The endospore appendages core domain-containing protein from Legionellaceae poses a mixed chemical problem. At the site considered here, a loop carries a greasy methionine and tryptophan among polar and charged neighbours, so an antibody Fv must cover nonpolar surface without stranding groups that need hydrogen bonds.

Target sequence: MMKQLNILFLTISMLFTAHQAQAMNLDLAPKGDKVLTNNTMWTIHATCHIHASSAKKTIKIHGVKNNSQVNGKSLNAGQTTSMTVYAEKTVQVTAEPGAQVSIMNLSNEAVQAVCST

Starting Fv: VH: DVQLQESGPSLVKPSQTLSLTCSVTGDSITEDSWSWIRKFPGNRLEYMGYVSYDGTTHYNPSLKSRISITRDTSKNQYYLDLNSVTTEDTATYYCANSANPYWGQGTLVTVSA VL: DIVLTQSPATLSVTPGNSVSLSCRASQSIIKDLHWYQQKSHESPRLLIKAASTLLSGIPSRFSGSGSGTDFTLSINSVETEDFGMYFCQQRYNNSMTFGGGTKLEIK

Co-folded model of the target and the binder:
């Protein structure tokens, strides 16, 4: 049985096509992970507002395909970065067309993000 | 590599539907996003729309009521339908992929009575 | 809509000289600006992606610079095969538009 199958089914395609900015909700369960893919033909530039408890939490982001950036740090395929999130934090995200990342919540508490262009 | 080839009629009458096919070789259309772009007389380029690797579509708002882009993954082809054409739709039509923008050679479609 | 304004509309140059082509966006597109060459009876060819990244197989005499709203394509020591049309394209969030083109012709 393929062990990566469930990650591929968690691909999030966002409604960044509306004339008004649309918010995407991303909920990361404790110790959970998700795969995000830019399925558009343009580079997405988004601001993500993190909502979490005041305790410091670690989020790991692994580049899977094409280029993404997290707060200006480039992630190509195979590259990984970590960030500490707590309370209300803002993250700048860039994703090339077809870019794919795996986002892992290494903490024991849920983390929510609301991203908009 | 990837090669794209447009095909379809070179002449369409006003009020009819313009229908074009893009045949893709060298890659599966499920691995990329695929667009239609046209070039008018006078060298103005216009993005028309795309179909994504997952089948999601986007259309230029200027064409949204008239355009449809579909695909057939078993034939490795995607299609353009543009309804209710006028002489202003006379252009060279290109298909193109997104991540490494390969373009077809283009096909001139003339709309005239 | 994000409007891309290319200037000049026509640029005449003697081979061996260098030129710069301008593309200005009506709002910031950060670095989401791409340069294409289109020769007569050919399809467009991507030269530069993301303002400054030269594609494999494109001669090093081509370069791109800029960010925000002002972008430049430079050709150092123009060669005879460089004559033709040059288009800029933006693909910034939800949008894809092209400039009106610059024709590069022999002086």
């Amino acid at each position: 049985m393929m062990k990566q199958l469930n990650i591929l089914f968690l691909t999030i395609s966002m409604l960044f096509t509306a004339h008004q900015a649309q918010a995407m909700n991303l909920d990361l369960a404790p110790k959970g992970d998700k795969v995000l893919t830019n399925n558009t033909m343009w580079t997405i530039h988004a601001t993500c507002h993190i909502h979490a408890s005041s305790a410091k939490k670690t989020i790991k982001i692994h580049g899977v395909k094409n280029n993404s950036q997290v707060n200006g740090k480039s992630l190509n395929a195979g590259q990984t970065t970590s960030m500490t999130v707590y309370a209300e934090k803002t993250v700048q995200v860039t994703a090339e067309p077809g870019a794919q990342v795996s986002i892992m919540n290494l903490s024991n508490e849920a983390v929510q993000a609301v991203c908009s262009t | 590599d990837v090669q794209l080839q447009e095909s379809g009629p070179s002449l369409v009458k006003p009020s009819q539907t313009l229908s074009l096919t893009c045949s893709v070789t060298g890659d599966s259309i499920t691995e990329d996003s695929w667009s239609w772009i046209r070039k008018f007389p006078g060298n103005r380029l216009e993005y028309m729309g795309y179909v994504s690797y997952d089948g999601t579509t986007h259309y230029n708002p200027s064409l949204k009521s008239r355009i449809s882009i579909t695909r057939d993954t078993s034939k490795n082809q995607y299609y353009l339908d543009l309804n209710s054409v006028t002489t202003e739709d006379t252009a060279t039509y290109y298909c193109a992929n997104s991540a490494n923008p390969y373009w077809g050679q283009g096909t001139l479609v003339t709309v005239s009575a | 809509d994000i409007v891309l304004t290319q200037s000049p509309a026509t640029l005449s140059v003697t081979p061996g000289n260098s030129v710069s082509l301008s593309c200005r966006a009506s709002q910031s597109i950060i670095k989401d600006l791409h340069w294409y060459q289109q020769k007569s009876h050919e399809s467009p060819r991507l030269l530069i992606k993301a303002a400054s990244t030269l594609l494999s197989g494109i001669p090093s005499r081509f370069s791109g610079s800029g960010s925000g709203t002002d972008f430049t394509l430079s050709i150092n020591s123009v060669e005879t095969e460089d004559f033709g049309m040059y288009f800029c394209q933006q693909r910034y969030n939800n949008s894809m538009t092209f400039g009106g083109g610059t024709k590069l012709e022999i002086k």

All structures and outcomes here are computed, not measured. Numbering is sequential along each chain. Binder residues are marked VH or VL, and unmarked residues belong to the target.

## Step 1

What follows from changing VH Tyr53 to Arg in CDR-H2?

Result: The modelled interface improves, and this design becomes the running best. Arginine lies against Thr37 and Asn39, as tyrosine did. A hydrogen bond to the Asn39 backbone passes from VH Ser52 to VH Ser33, and VL Arg91 reaches Pro97, so the benefit may be indirect.

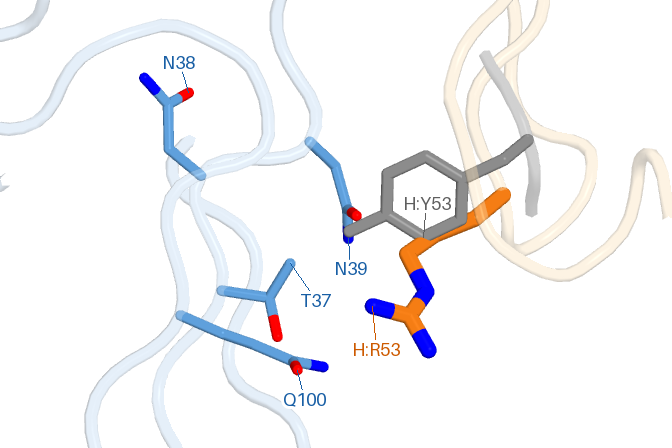
VH Tyr53 to Arg near Thr37 and Asn39, with the old side chain gray, the new one orange and target residues blue. Each close-up shows one of several predicted models, with close polar atoms joined by dashes; only those that persist from model to model count as bonds in the text.

## Step 2

What if VH Arg53 to Tyr accompanies VL Asn94 to Tyr in CDR-L3?

Result: Predicted binding is much weaker, and neither substitution is kept. VL Tyr94 rests on His19 and Trp42, but the contact changes of step 1 reverse, and VL Asn93 loses its backbone hydrogen bond with Thr43. Both substitutions may contribute.

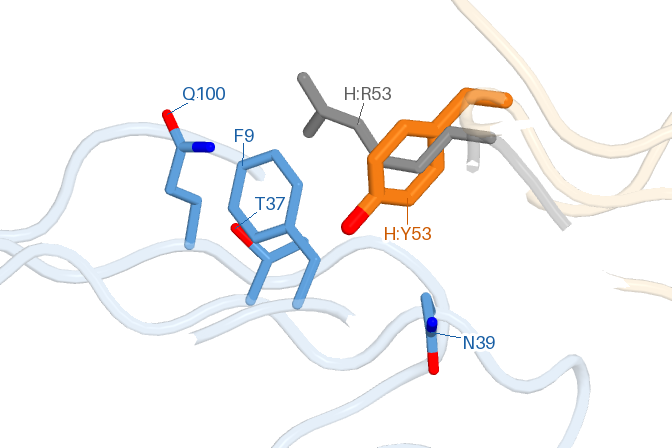
VH Arg53 to Tyr beside Thr37 and Asn39.

## Step 3

How do VL Asp32 to Tyr in CDR-L1 and VL Asn93 to Ser in CDR-L3 fare together?

Result: By the model, this variant is far less likely to bind, and it is dropped. The original residues made hydrogen bonds with Trp42, Thr43 and His45. Disrupting that network may be the cause, but the new pose is too uncertain to interpret.

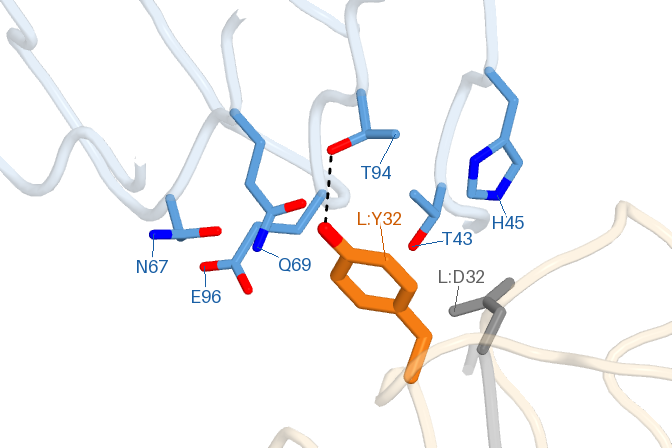
VL Asp32 to Tyr near Thr43 and His45.

## Step 4

What does VH Tyr50 to Trp do in CDR-H2?

Result: The modelled interface deteriorates, so tyrosine stays. Either ring covers Thr40, Met41 and Trp42. VL Asn94 replaces VH His58 against Trp42, and the backbone hydrogen bond between VH Glu31 and Lys65 disappears, suggesting that the larger ring shifts its surroundings.

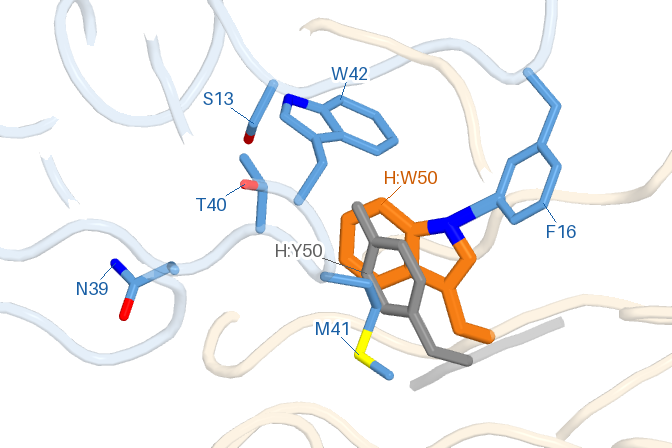
VH Tyr50 to Trp with Thr40, Met41 and Trp42.

## Step 5

What comes of VH Ser33 to Leu in CDR-H1 plus VL Arg91 to Ile in CDR-L3?

Result: The design is predicted to bind more tightly and becomes the running best. Leucine trades serine's hydrogen bond to the Asn39 backbone for packing against Asn39, Thr40 and Met41. Isoleucine gives up Trp42 but keeps the Pro97 contact and the backbone pairing with Thr43.

Elsewhere, VH Asp27 gains a salt bridge to Lys65, and VH Arg53 now hydrogen-bonds to Asn39 and the Gly98 backbone. VH His58 leaves Trp42, and VL Tyr92 leaves His45. Aliphatic side chains plausibly suit the nonpolar Met41 and Pro97, though neither substitution can be credited alone.

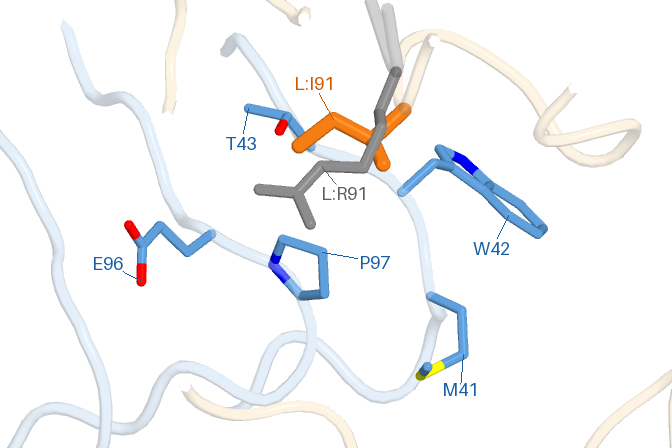
VL Arg91 to Ile among Trp42, Thr43 and Pro97.

## Step 6

How does VL Tyr92 to His in CDR-L3 affect the design?

Result: The modelled interface deteriorates sharply, and tyrosine is retained. Tyrosine only grazes Trp42 and Thr43, and histidine only grazes His45. VH Ser98 loses Met41, while VH Ser52 and VH His58 gain contacts. These shifts do not readily explain so large an effect.

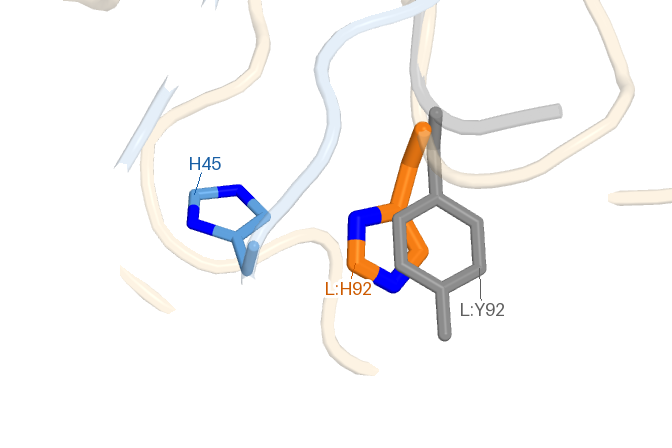
VL Tyr92 to His near His45.

## Step 7

What happens when VH Ser52 changes to Tyr in CDR-H2?

Result: Much weaker binding is predicted, so serine stays. Tyrosine settles against Asn39, which serine hardly reached, and VH Tyr50 gains a hydrogen bond there. However, VH Tyr50 loses Trp42, VH Arg53 loses Thr37, and VH Asp27 loses Lys65. The added bulk probably displaces its neighbours.

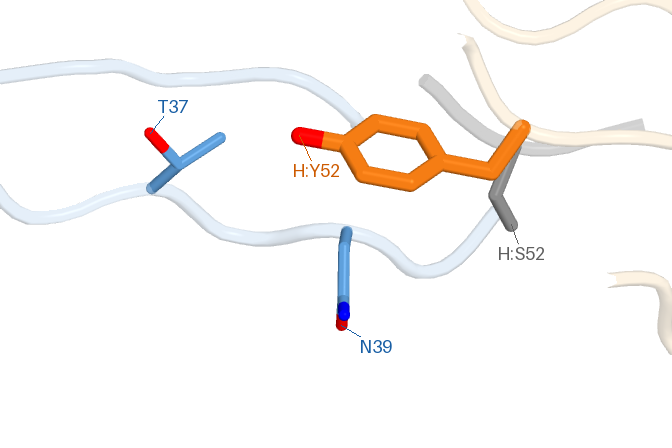
VH Ser52 to Tyr beside Thr37 and Asn39.

## Step 8

What is the effect of VL Lys49 to Ser in the framework?

Result: The model makes binding far less likely, and lysine remains. Its salt bridge with Glu96 is beyond a short, neutral serine. No other contact changes, which points to this charge pair as important.

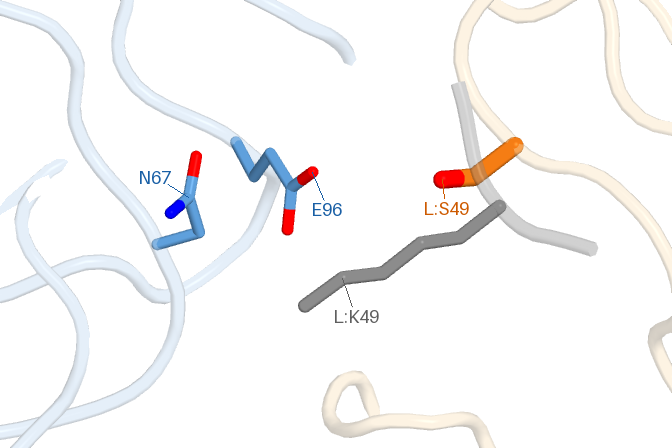
VL Lys49 to Ser near Asn67 and Glu96.

## Step 9

What if VH His58 to Ile in CDR-H2 joins VL Tyr92 to His?

Result: The modelled interface deteriorates greatly, and both are discarded. Neither residue at VH 58 holds a stable target contact, and VL His92 merely brushes Trp42, which VL Ile91 now meets. The contacts offer little explanation, but the VL substitution alone was already costly in step 6.

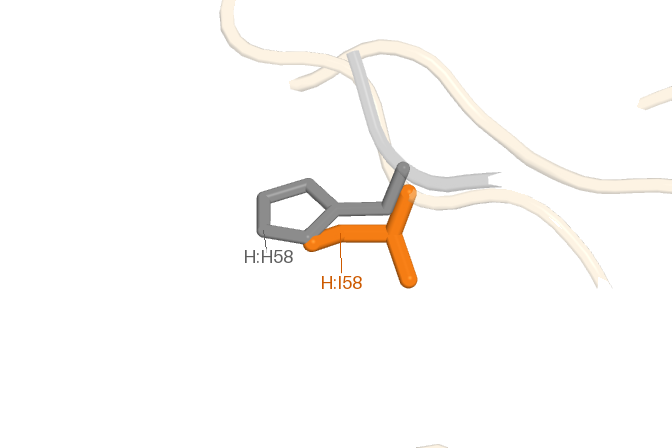
VH His58 to Ile, with the old binder laid onto the new pose and no target residue close enough to draw.

## Step 10

How does VH Arg53 to Phe fare with VL Ile30 to Leu in CDR-L1?

Result: Predicted binding is essentially unchanged, and the running best stands. Phenylalanine lacks arginine's hydrogen bonds but lies against Thr37, Asn39, Lys65 and Gly98, and it removes a positive charge near Lys65. These effects may cancel, although the leucine, which touches His45 as isoleucine did, could also contribute.

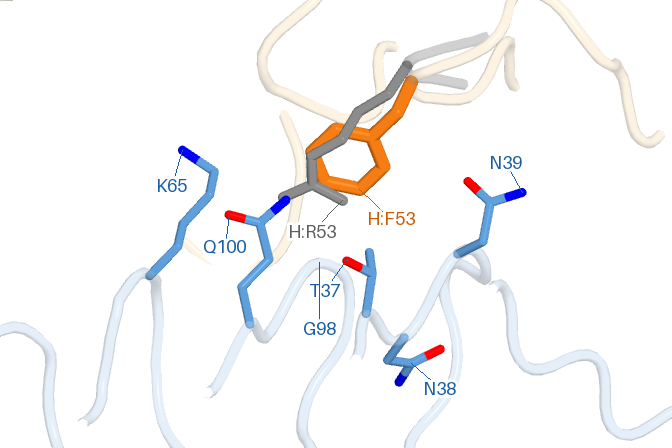
VH Arg53 to Phe among Thr37, Asn39, Lys65 and Gly98.

## Step 11

What does reversing the charge, VH Arg53 to Asp, do?

Result: The variant is predicted to bind far more weakly and is set aside. An acid might seem suited to nearby Lys65, yet aspartate only skims Asn39 and forfeits arginine's packing and hydrogen bonds. VH Asp27 also loses Lys65, and VH Tyr50 loses Trp42. Aspartate is probably too short for this position.

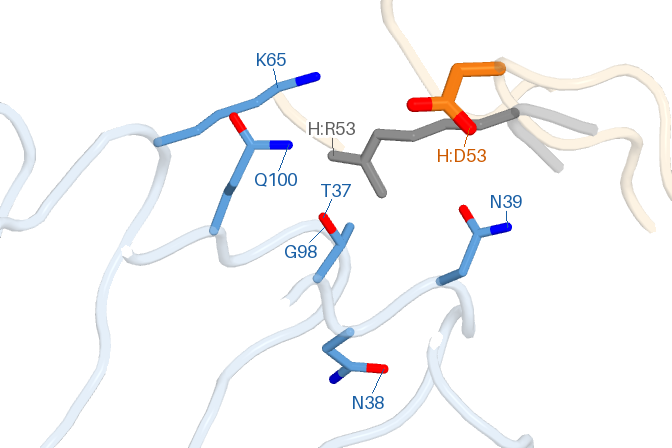
VH Arg53 to Asp near Asn39, Lys65 and Gly98.

## Step 12

What follows from VL Tyr92 to Asp with VL Met96 to Trp, both in CDR-L3?

Result: Binding becomes much less likely in the model, so neither is carried forward. Methionine touched both Met41 and Trp42. Tryptophan keeps Met41 and hydrogen-bonds to its backbone but loses Trp42, while aspartate finds no lasting partner. A rigid ring may fit less well, though losing VL Tyr92 could also account for the decline.

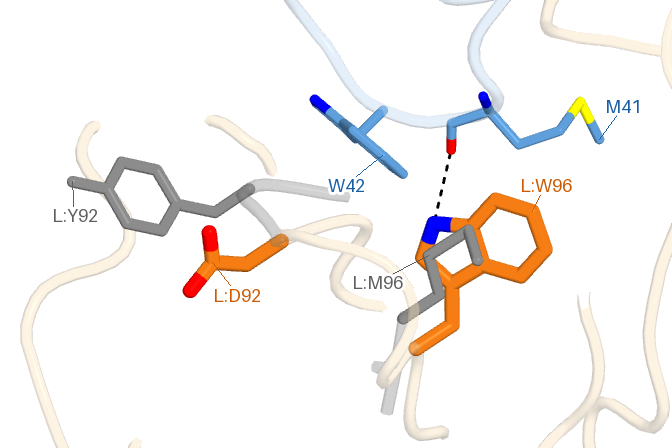
VL Met96 to Trp and VL Tyr92 to Asp with Met41 and Trp42.

## Step 13

How does the design respond to VH Arg53 to Trp?

Result: Predicted binding weakens, and arginine stays. Tryptophan covers Thr37, Asn39 and Gly98 without arginine's hydrogen bonds. Unlike in step 10, VH Asp27 also loses Lys65 and VH Ser98 loses Asn66, perhaps because this ring is bulkier than phenylalanine's.

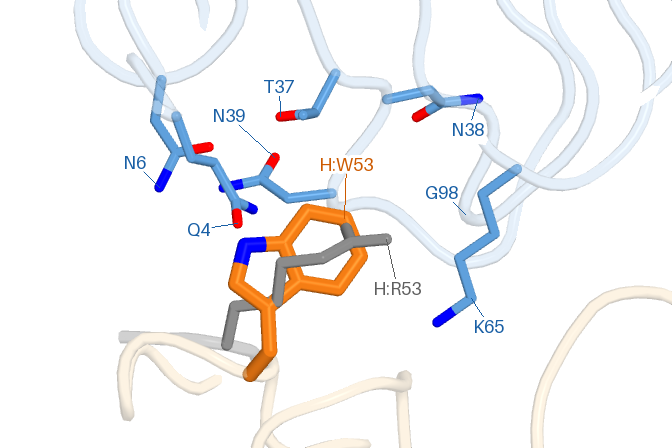
VH Arg53 to Trp beside Thr37, Asn39 and Gly98.

## Step 14

What if VH Ser98 to Gly in CDR-H3 is paired with VL Tyr92 to Ala?

Result: The modelled interface deteriorates, and the pair is not kept. Serine contacted Met41 and Pro97 and hydrogen-bonded to Asn66, whereas glycine scarcely reaches Met41. Alanine, like tyrosine, only brushes Trp42 and Thr43. The VH Asp27 salt bridge also goes, and either substitution could be responsible.

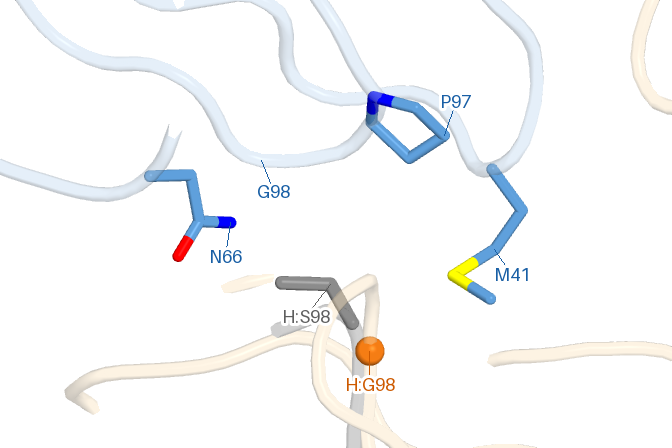
VH Ser98 to Gly near Met41, Asn66 and Pro97.

## Step 15

What does VL Asn94 to Arg do in CDR-L3?

Result: By the model, binding is about as likely as before, and asparagine stays. Both side chains lean on Trp42, and the added charge finds no partner.

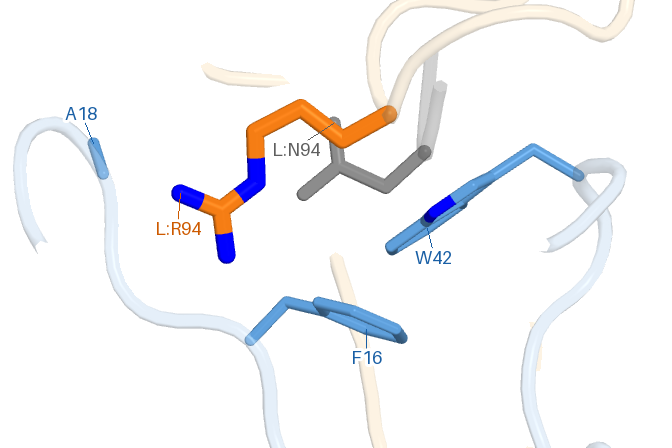
VL Asn94 to Arg with Phe16, Ala18 and Trp42.

## Step 16

What comes of VH Asp32 to Trp in CDR-H1?

Result: Far weaker binding is predicted, leaving the running best in place. Tryptophan lies against Thr37 and Asn39 instead of forming a salt bridge with Lys65. VH Asp27 loses its bridge too, and VH Ser98 loses Asn66. The new packing apparently cannot replace these polar interactions.

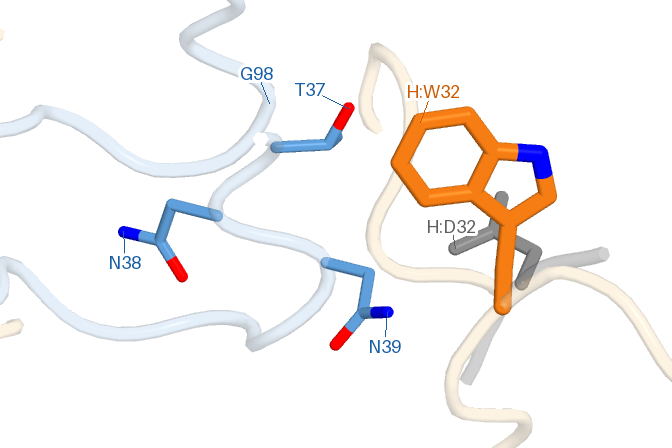
VH Asp32 to Trp near Thr37 and Asn39, with the old binder laid onto the new pose.

## What this target wants

The overall best design comes from step 5 and carries VH Tyr53 to Arg, VH Ser33 to Leu and VL Arg91 to Ile. It is predicted to bind much more tightly than the start, with a confidently modelled interface.

Final Fv: VH: DVQLQESGPSLVKPSQTLSLTCSVTGDSITEDLWSWIRKFPGNRLEYMGYVSRDGTTHYNPSLKSRISITRDTSKNQYYLDLNSVTTEDTATYYCANSANPYWGQGTLVTVSA VL: DIVLTQSPATLSVTPGNSVSLSCRASQSIIKDLHWYQQKSHESPRLLIKAASTLLSGIPSRFSGSGSGTDFTLSINSVETEDFGMYFCQQIYNNSMTFGGGTKLEIK

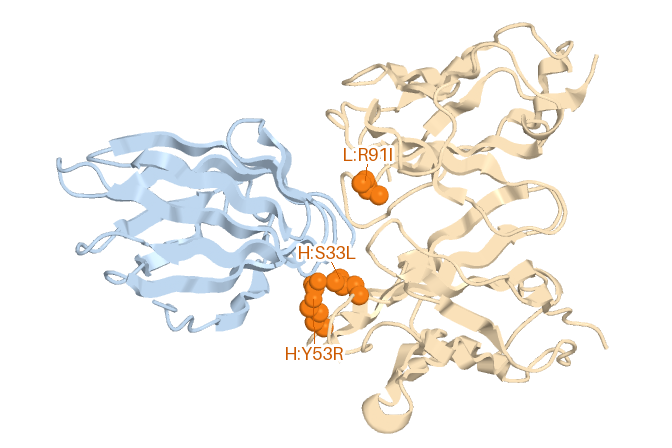
The final complex, with the target pale blue, the binder pale orange and side chains that differ from the start as orange spheres.

The predictions favor nonpolar cover for Met41, Trp42 and Pro97, supplied by VH Leu33, VH Tyr50, VL Ile91 and VL Met96. Around this patch they favor complementary charges, with VH Asp27 and VH Asp32 facing Lys65 and VL Lys49 facing Glu96. Small polar residues add hydrogen bonds, VH Ser98 to Asn66 and VL Asp32 to His45. VH 53 appears to need a side chain that reaches Thr37 and Gly98: arginine serves, and phenylalanine may too.

The predictions argue against breaking the salt bridges, enlarging VH Tyr50 or VH Ser52, and placing aspartate, tryptophan or tyrosine at VH 53. They also favor keeping VL Tyr92, although its sparse contacts do not show why.